A binder for this site had to hold on to a surface made of loops and rich in acidic side chains. Carboxylates and exposed backbone groups are well solvated by water, so any partner that covers them must repay the cost of displacing it. The target was an EthD family reductase from Haloarculaceae.

Target sequence: MYKLVVFLEKQADMTHDEFLEHWHGPHVEMAKEMPNLQKYVTSVPVDPEESMYDGIAELYFESLADAEEAGESDLQEEAIEDSKTFLSQVPADRMFVEPIVQLDETE

The starting design was an 86-residue minibinder: GFEEEMEKVDEAMKALGMSEIRRMKVLREAGYAVAKMRESGEGEEENAELARKARAMVIYLRERGISPQEAQEAVRVFLARERRAR

All structures and binding outcomes here were computed predictions, and nothing was measured in an experiment.

The binder initially faced three stretches of the target: E9 to D13, P48 to M52, and S88 with Q89. It reached them through its second helix (including positions 21 to 32), the loop residue S19 just before it, and its fourth helix (including positions 69 to 84). In each round, a script mutated the best binder so far, called the parent sequence, and the variant was compared with that parent. Mutated positions always belong to the binder.

Round 1 changed K to V at position 25, R to L at position 28 and R to K at position 76. Predicted binding was far weaker. Binder K25 and R28 had hydrogen-bonded to the target backbone at P48, S51 and M52, and R28 had formed a salt bridge with target E9. Hydrocarbon side chains can do neither, a plausible cause, but the variant had no reliable pose to confirm it.

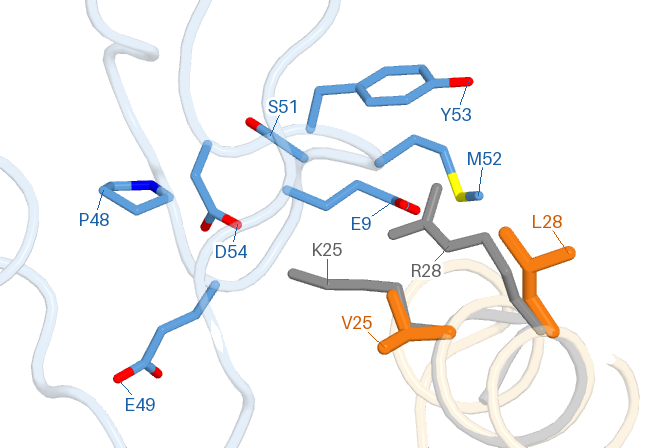
R to L at position 28 and K to V at position 25 are overlaid on the parent pose near target E9, P48, S51 and M52, with old side chains gray, new ones orange and target residues blue. In every panel, a dashed line is a polar contact in that particular model; the discussion ignores those that don't recur across predictions.

Round 2 combined S to T at position 19, K to F at position 25 and E to D at position 29. Computed binding fell steeply, and the binder could not be placed with confidence. E29 had only grazed target A12 and S88, so the loss of the lysine's backbone hydrogen bonds seemed a likelier cause than the shorter acid.

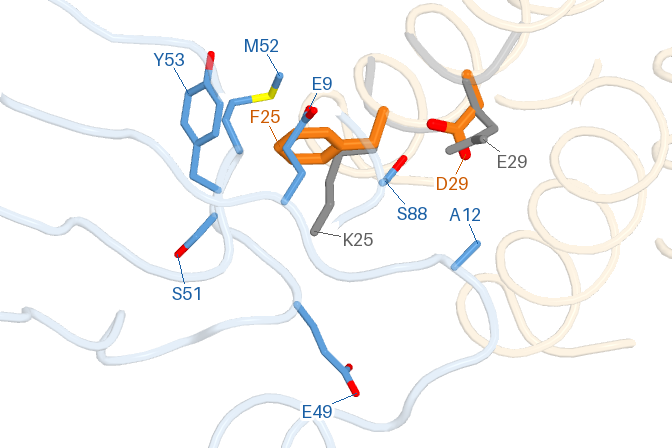
K to F at position 25 and E to D at position 29 are overlaid on the parent pose near target A12, S51, M52 and S88.

In round 3, I to V at position 21 made predicted binding stronger. Valine packed against target E50, S51 and M52 just as isoleucine had, so the contacts did not explain the gain, though the smaller branched side chain may have fitted the loop more easily. This variant became the parent sequence.

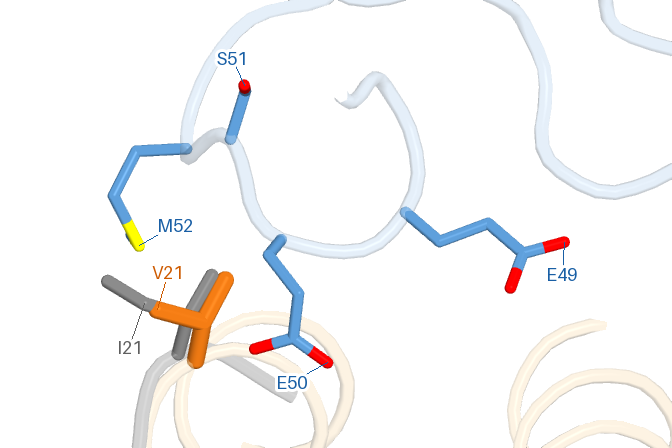
I to V at position 21 is shown against target E50, S51 and M52.

Round 4 introduced S to A at position 19, E to L at position 29 and R to L at position 83. Computed binding dropped sharply, leaving no dependable pose. The mutations removed a possible repulsion between binder E29 and target E9, but also the groups through which S19 had bonded to target E50 and R83 to the backbone of target S88.

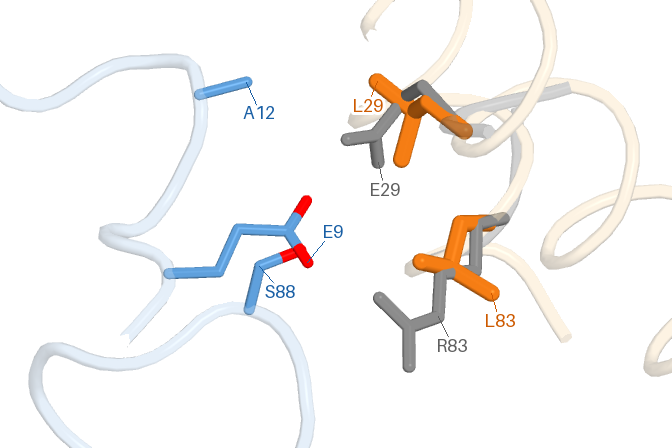
E to L at position 29 and R to L at position 83 are overlaid on the parent pose near target E9, A12 and S88.

Round 5 tried S to T at position 19 alone, and predicted binding was weaker. Threonine kept the hydrogen bond to target E50 and added packing against it. Elsewhere, new contacts included a salt bridge from binder R76 to target E9, while binder K25 stopped packing against target M52. The extra methyl group may have shifted the binder unfavorably despite those additions.

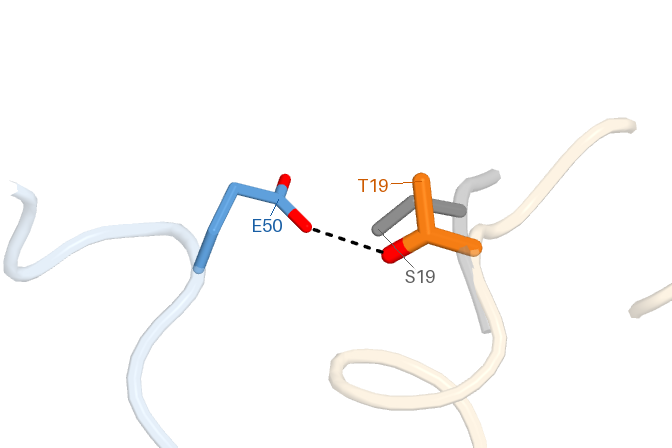
S to T at position 19 is shown beside target E50.

Round 6 changed S to H at position 19, K to S at position 25 and R to K at position 28. Predicted binding was much weaker, and the pose was uncertain. Serine was probably too short to reach the target backbone as K25 had. Lysine kept the charge of R28 but lacked its flat guanidinium group, which may have been needed to engage target E9 and M52 together.

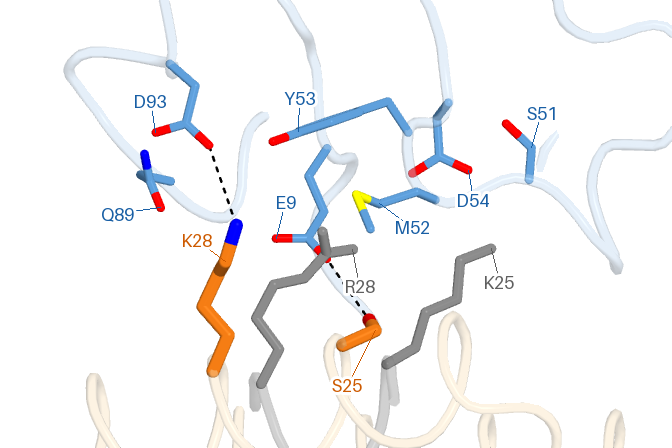
R to K at position 28 and K to S at position 25 are shown near target E9, S51 and M52.

With K to E at position 25 in round 7, computed binding went down a long way, and no convincing complex emerged. This single mutation isolated the lysine, which had bonded to the backbone of target P48 and S51. Glutamate cannot donate such hydrogen bonds, and the acidic loop probably repelled it too.

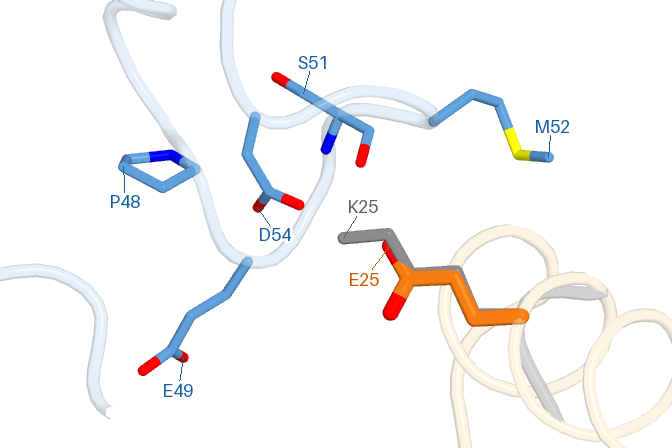
K to E at position 25 is overlaid on the parent pose near target P48, E49, S51 and M52.

Round 8 changed Y to L at position 32, which left predicted binding far weaker and the placement unresolved. Tyrosine had both packed against and hydrogen-bonded to target E9 and Q89. Leucine, lacking the ring and the hydroxyl, presumably could not span that patch.

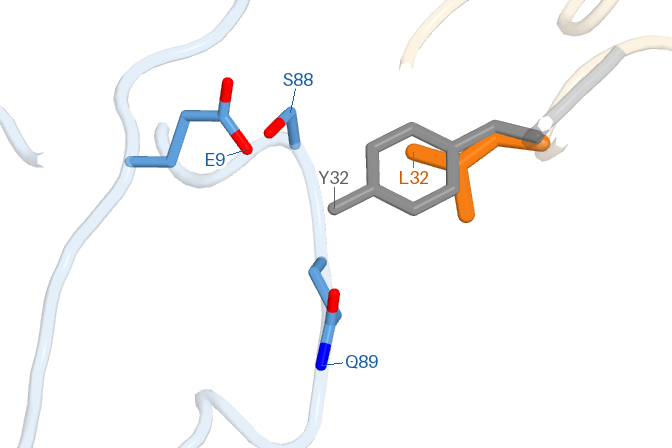
Y to L at position 32 is shown with target E9, S88 and Q89.

In round 9, R to V at position 83 sent computed binding sharply down. Arginine had hydrogen-bonded to the backbone of target S88, whereas the valine variant had no trustworthy pose. The long, positive side chain apparently helped tether the fourth helix.

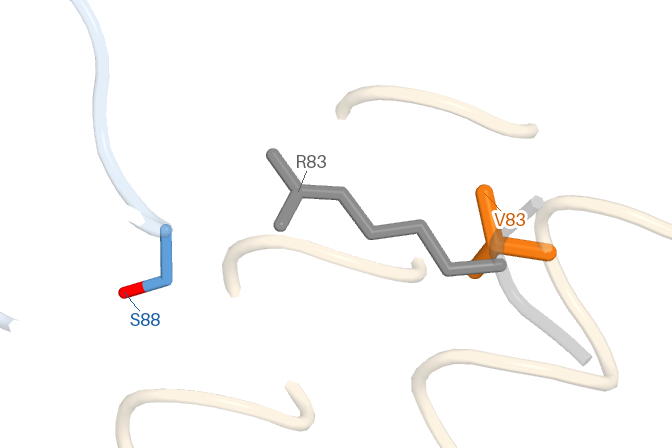
R to V at position 83 is shown with target S88.

Round 10 changed R to Y at position 76, and predicted binding weakened. Tyrosine still packed against target A12 and removed a positive charge near target K10. However, binder K25 lost its hydrogen bond to the backbone of target P48, and binder Y32 lost its bond to target Q89. Those losses may have outweighed the local relief.

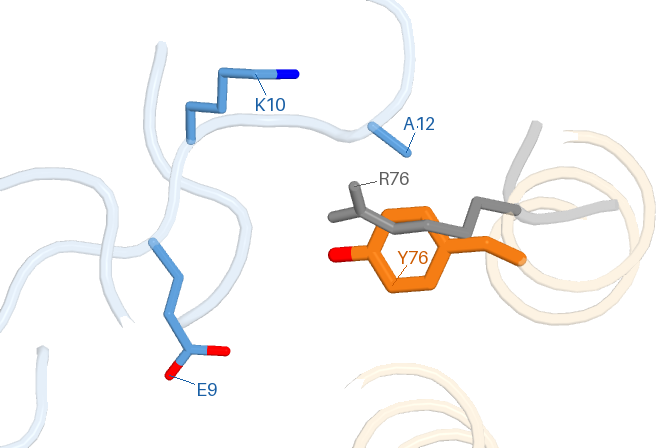
R to Y at position 76 is shown near target E9, K10 and A12.

Round 11 brought together V to I at position 21, Y to F at position 32 and R to L at position 83. Computed binding was far lower, with no reliable pose. Phenylalanine lacked the hydroxyl that had bonded to target E9 and Q89. Its effect could not be separated from undoing the valine gain or losing the arginine's bond to target S88.

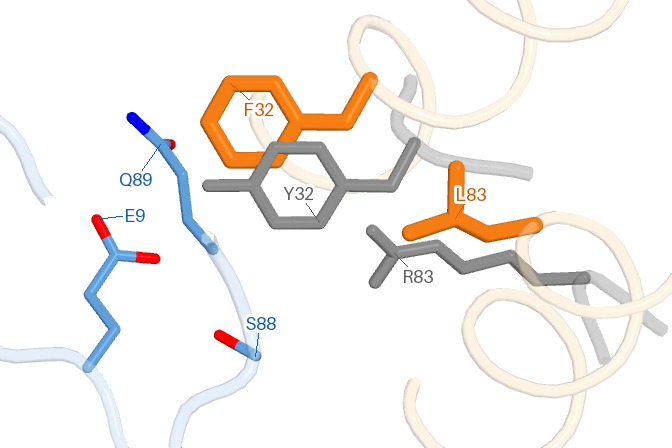
Y to F at position 32 and R to L at position 83 are shown with target E9, S88 and Q89.

Round 12 changed R to K at position 22, V to P at position 77 and R to K at position 83. Predicted binding weakened greatly, and the binder's placement was uncertain. Both lysines preserved charge, though perhaps not the geometry of the bonds to target E49, E50 and S88. Proline, replacing a valine that rested on target D13, may also have distorted the fourth helix.

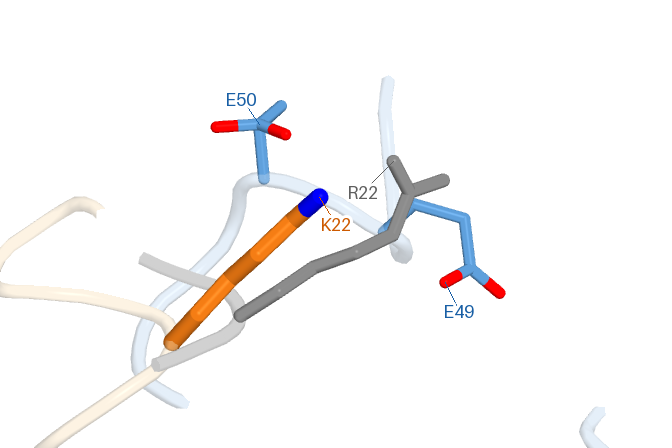
R to K at position 22 is shown beside target E49 and E50.

Round 13 tried V to A at position 21. Computed binding fell a long way, without a credible pose. Alanine probably left too little side chain to cover target E50, S51 and M52. Taken with the isoleucine result, this suggested a narrow size preference centered on valine.

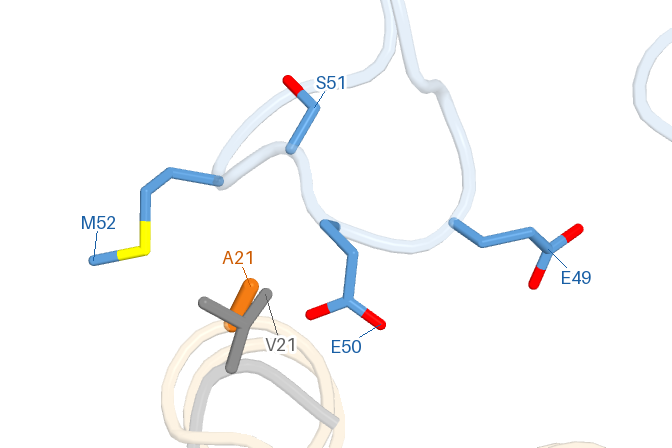
V to A at position 21 is shown against target E50, S51 and M52.

Round 14 tried R to N at position 22, and computed binding went up. Salt bridges with target E49 and E50 gave way to hydrogen bonds with the E49 backbone and with E50, and binder R76 no longer sat close to target K10. A short amide may have held the loop more precisely than a flexible arginine. The mutation joined V21 in the parent sequence.

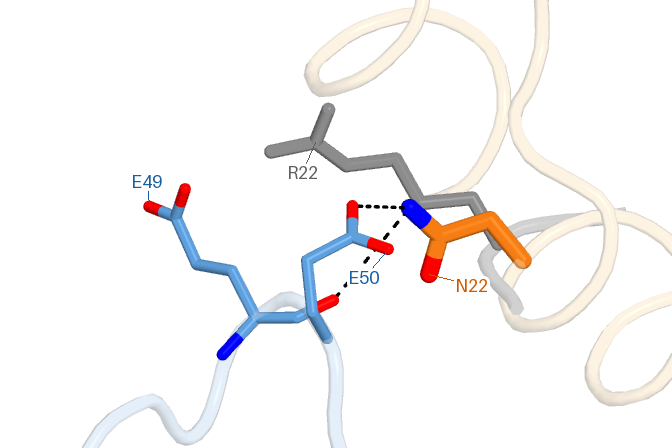
R to N at position 22 is shown beside target E49 and E50.

Round 15 changed E to Q at position 29, Q to V at position 69 and R to S at position 76. Predicted binding was stronger. Glutamine kept the hydrogen bond to target S88 and replaced a like-charge encounter with target E9 by a hydrogen bond. Position 69 still packed against target E49, and position 76 still only brushed target A12. Binder R83 lost a hydrogen bond to target S88 but held on to its backbone. Neutralizing position 29 was an appealing explanation, although no variant isolated it. All three mutations entered the parent sequence.

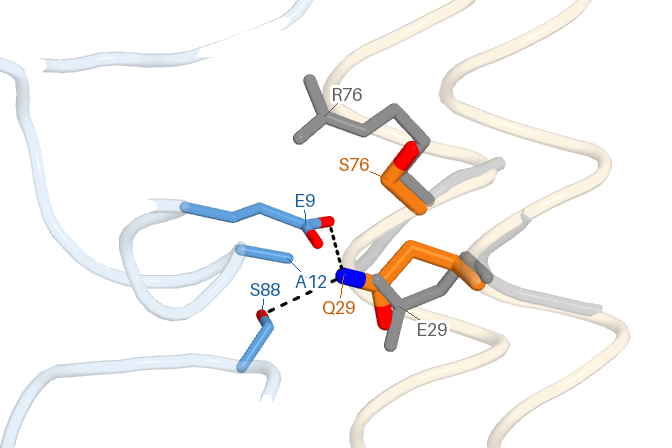
E to Q at position 29 and R to S at position 76 are shown with target E9, A12 and S88.

Round 16 combined Y to H at position 32, A to T at position 80 and R to H at position 83. Computed binding went down steeply. H32 hydrogen-bonded to target E9 and Q89 but lost the tyrosine's packing against E9 and S88. H83 made no lasting contact, and position 80 remained marginal. Binder K25 also let go of the target P48 backbone, so several losses probably contributed.

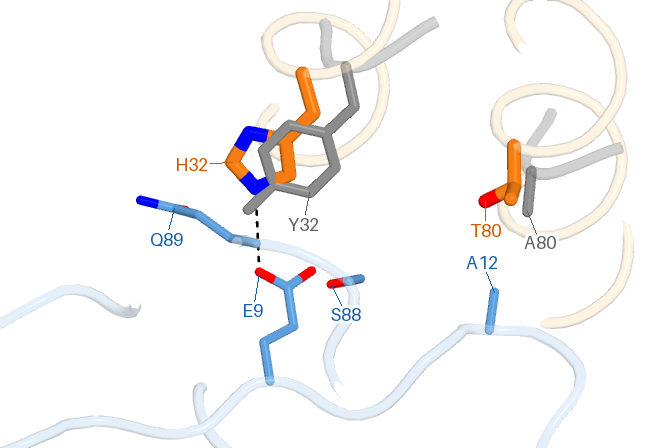
Y to H at position 32 and A to T at position 80 are shown with target E9, A12, S88 and Q89.

Round 17 introduced K to N at position 25, Q to H at position 29 and R to D at position 84. Predicted binding was far weaker, with no settled pose. Asparagine probably could not reproduce the lysine's bonds to the backbone of target P48, E49 and S51. Aspartate also put a negative charge where R84 had formed a salt bridge with target D13.

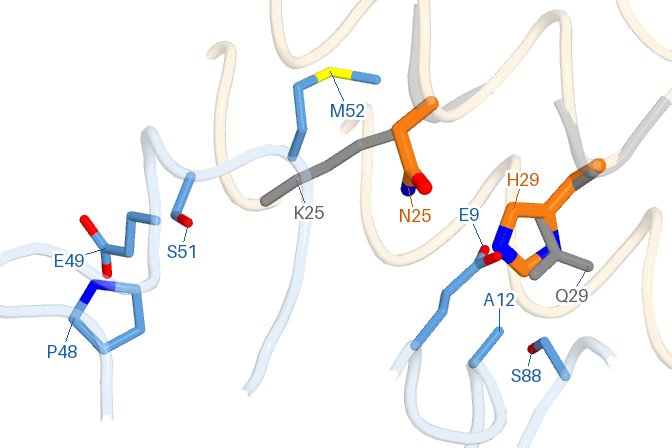
K to N at position 25 and Q to H at position 29 are overlaid on the parent pose near target E9, P48, E49, S51 and S88.

Round 18 changed V to I at position 21, V to Q at position 69 and R to E at position 81. Computed binding went down. Positions 21 and 69 kept their packing partners, and position 81 had no stable contact either way, so the contacts offered no explanation. The result did agree with the earlier preference for valine at 21.

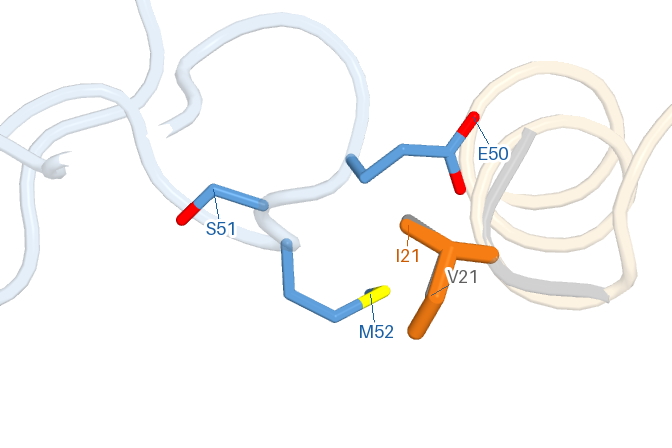
V to I at position 21 is shown against target E50, S51 and M52.

Round 19 changed V to W at position 77, A to L at position 80 and R to Y at position 83. Predicted binding was much weaker, and no reliable complex formed in the model. The bulkier side chains may have crowded target A12 and D13, where V77 had packed, while tyrosine replaced the arginine that had held the target S88 backbone.

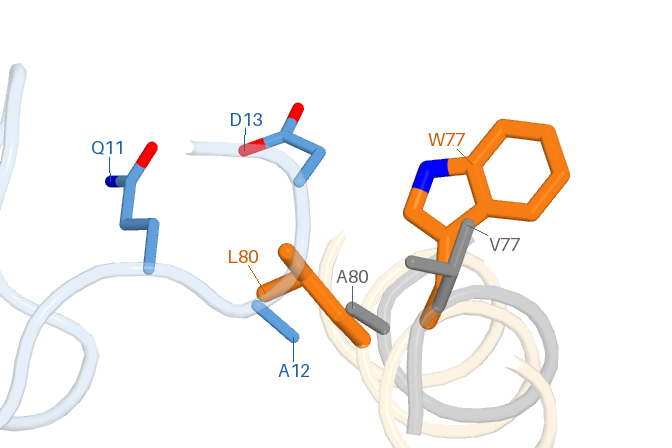
V to W at position 77 and A to L at position 80 are overlaid on the parent pose near target Q11, A12 and D13.

The best design came from round 15 and carried V21, N22, Q29, V69 and S76. Its interface was modelled with confidence, and its predicted binding was far stronger than that of the starting design.

Final sequence: GFEEEMEKVDEAMKALGMSEVNRMKVLRQAGYAVAKMRESGEGEEENAELARKARAMVIYLRERGISPVEAQEAVSVFLARERRAR

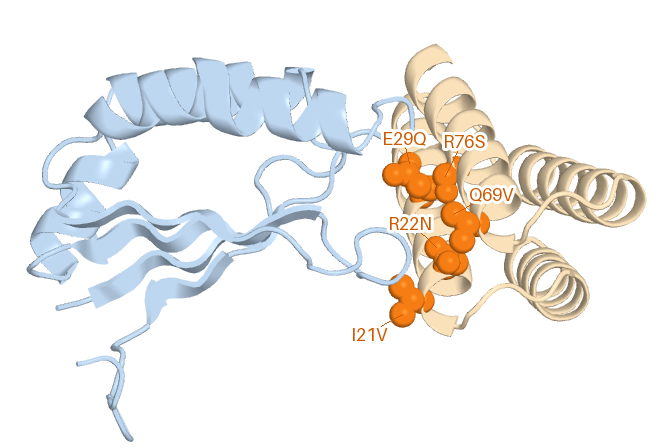
The final complex is shown with the target pale blue, the binder pale orange and the side chains that differ from the start as orange spheres.

Overall, the predictions favored a binder that offered hydrogen bonds to the target's loop backbone as well as to its acids. Single mutations gave the clearest support for lysine at binder position 25, facing the backbone of target P48, E49 and S51; tyrosine at 32, spanning target E9, S88 and Q89; and arginine at 83, reaching the target S88 backbone. Near target E50, they favored serine over threonine at 19, valine over isoleucine or alanine at 21, and asparagine over arginine at 22, so a salt bridge was not automatically the better choice.

Support was less direct for neutral glutamine at 29, compact valine at 77, and the arginines at 28 and 84 that paired with target E9 and D13, because these positions changed only alongside others. The predictions argued against an acid at 25, leucine at 32 and valine at 83, and more tentatively against proline or extra bulk where the fourth helix met target A12 and D13.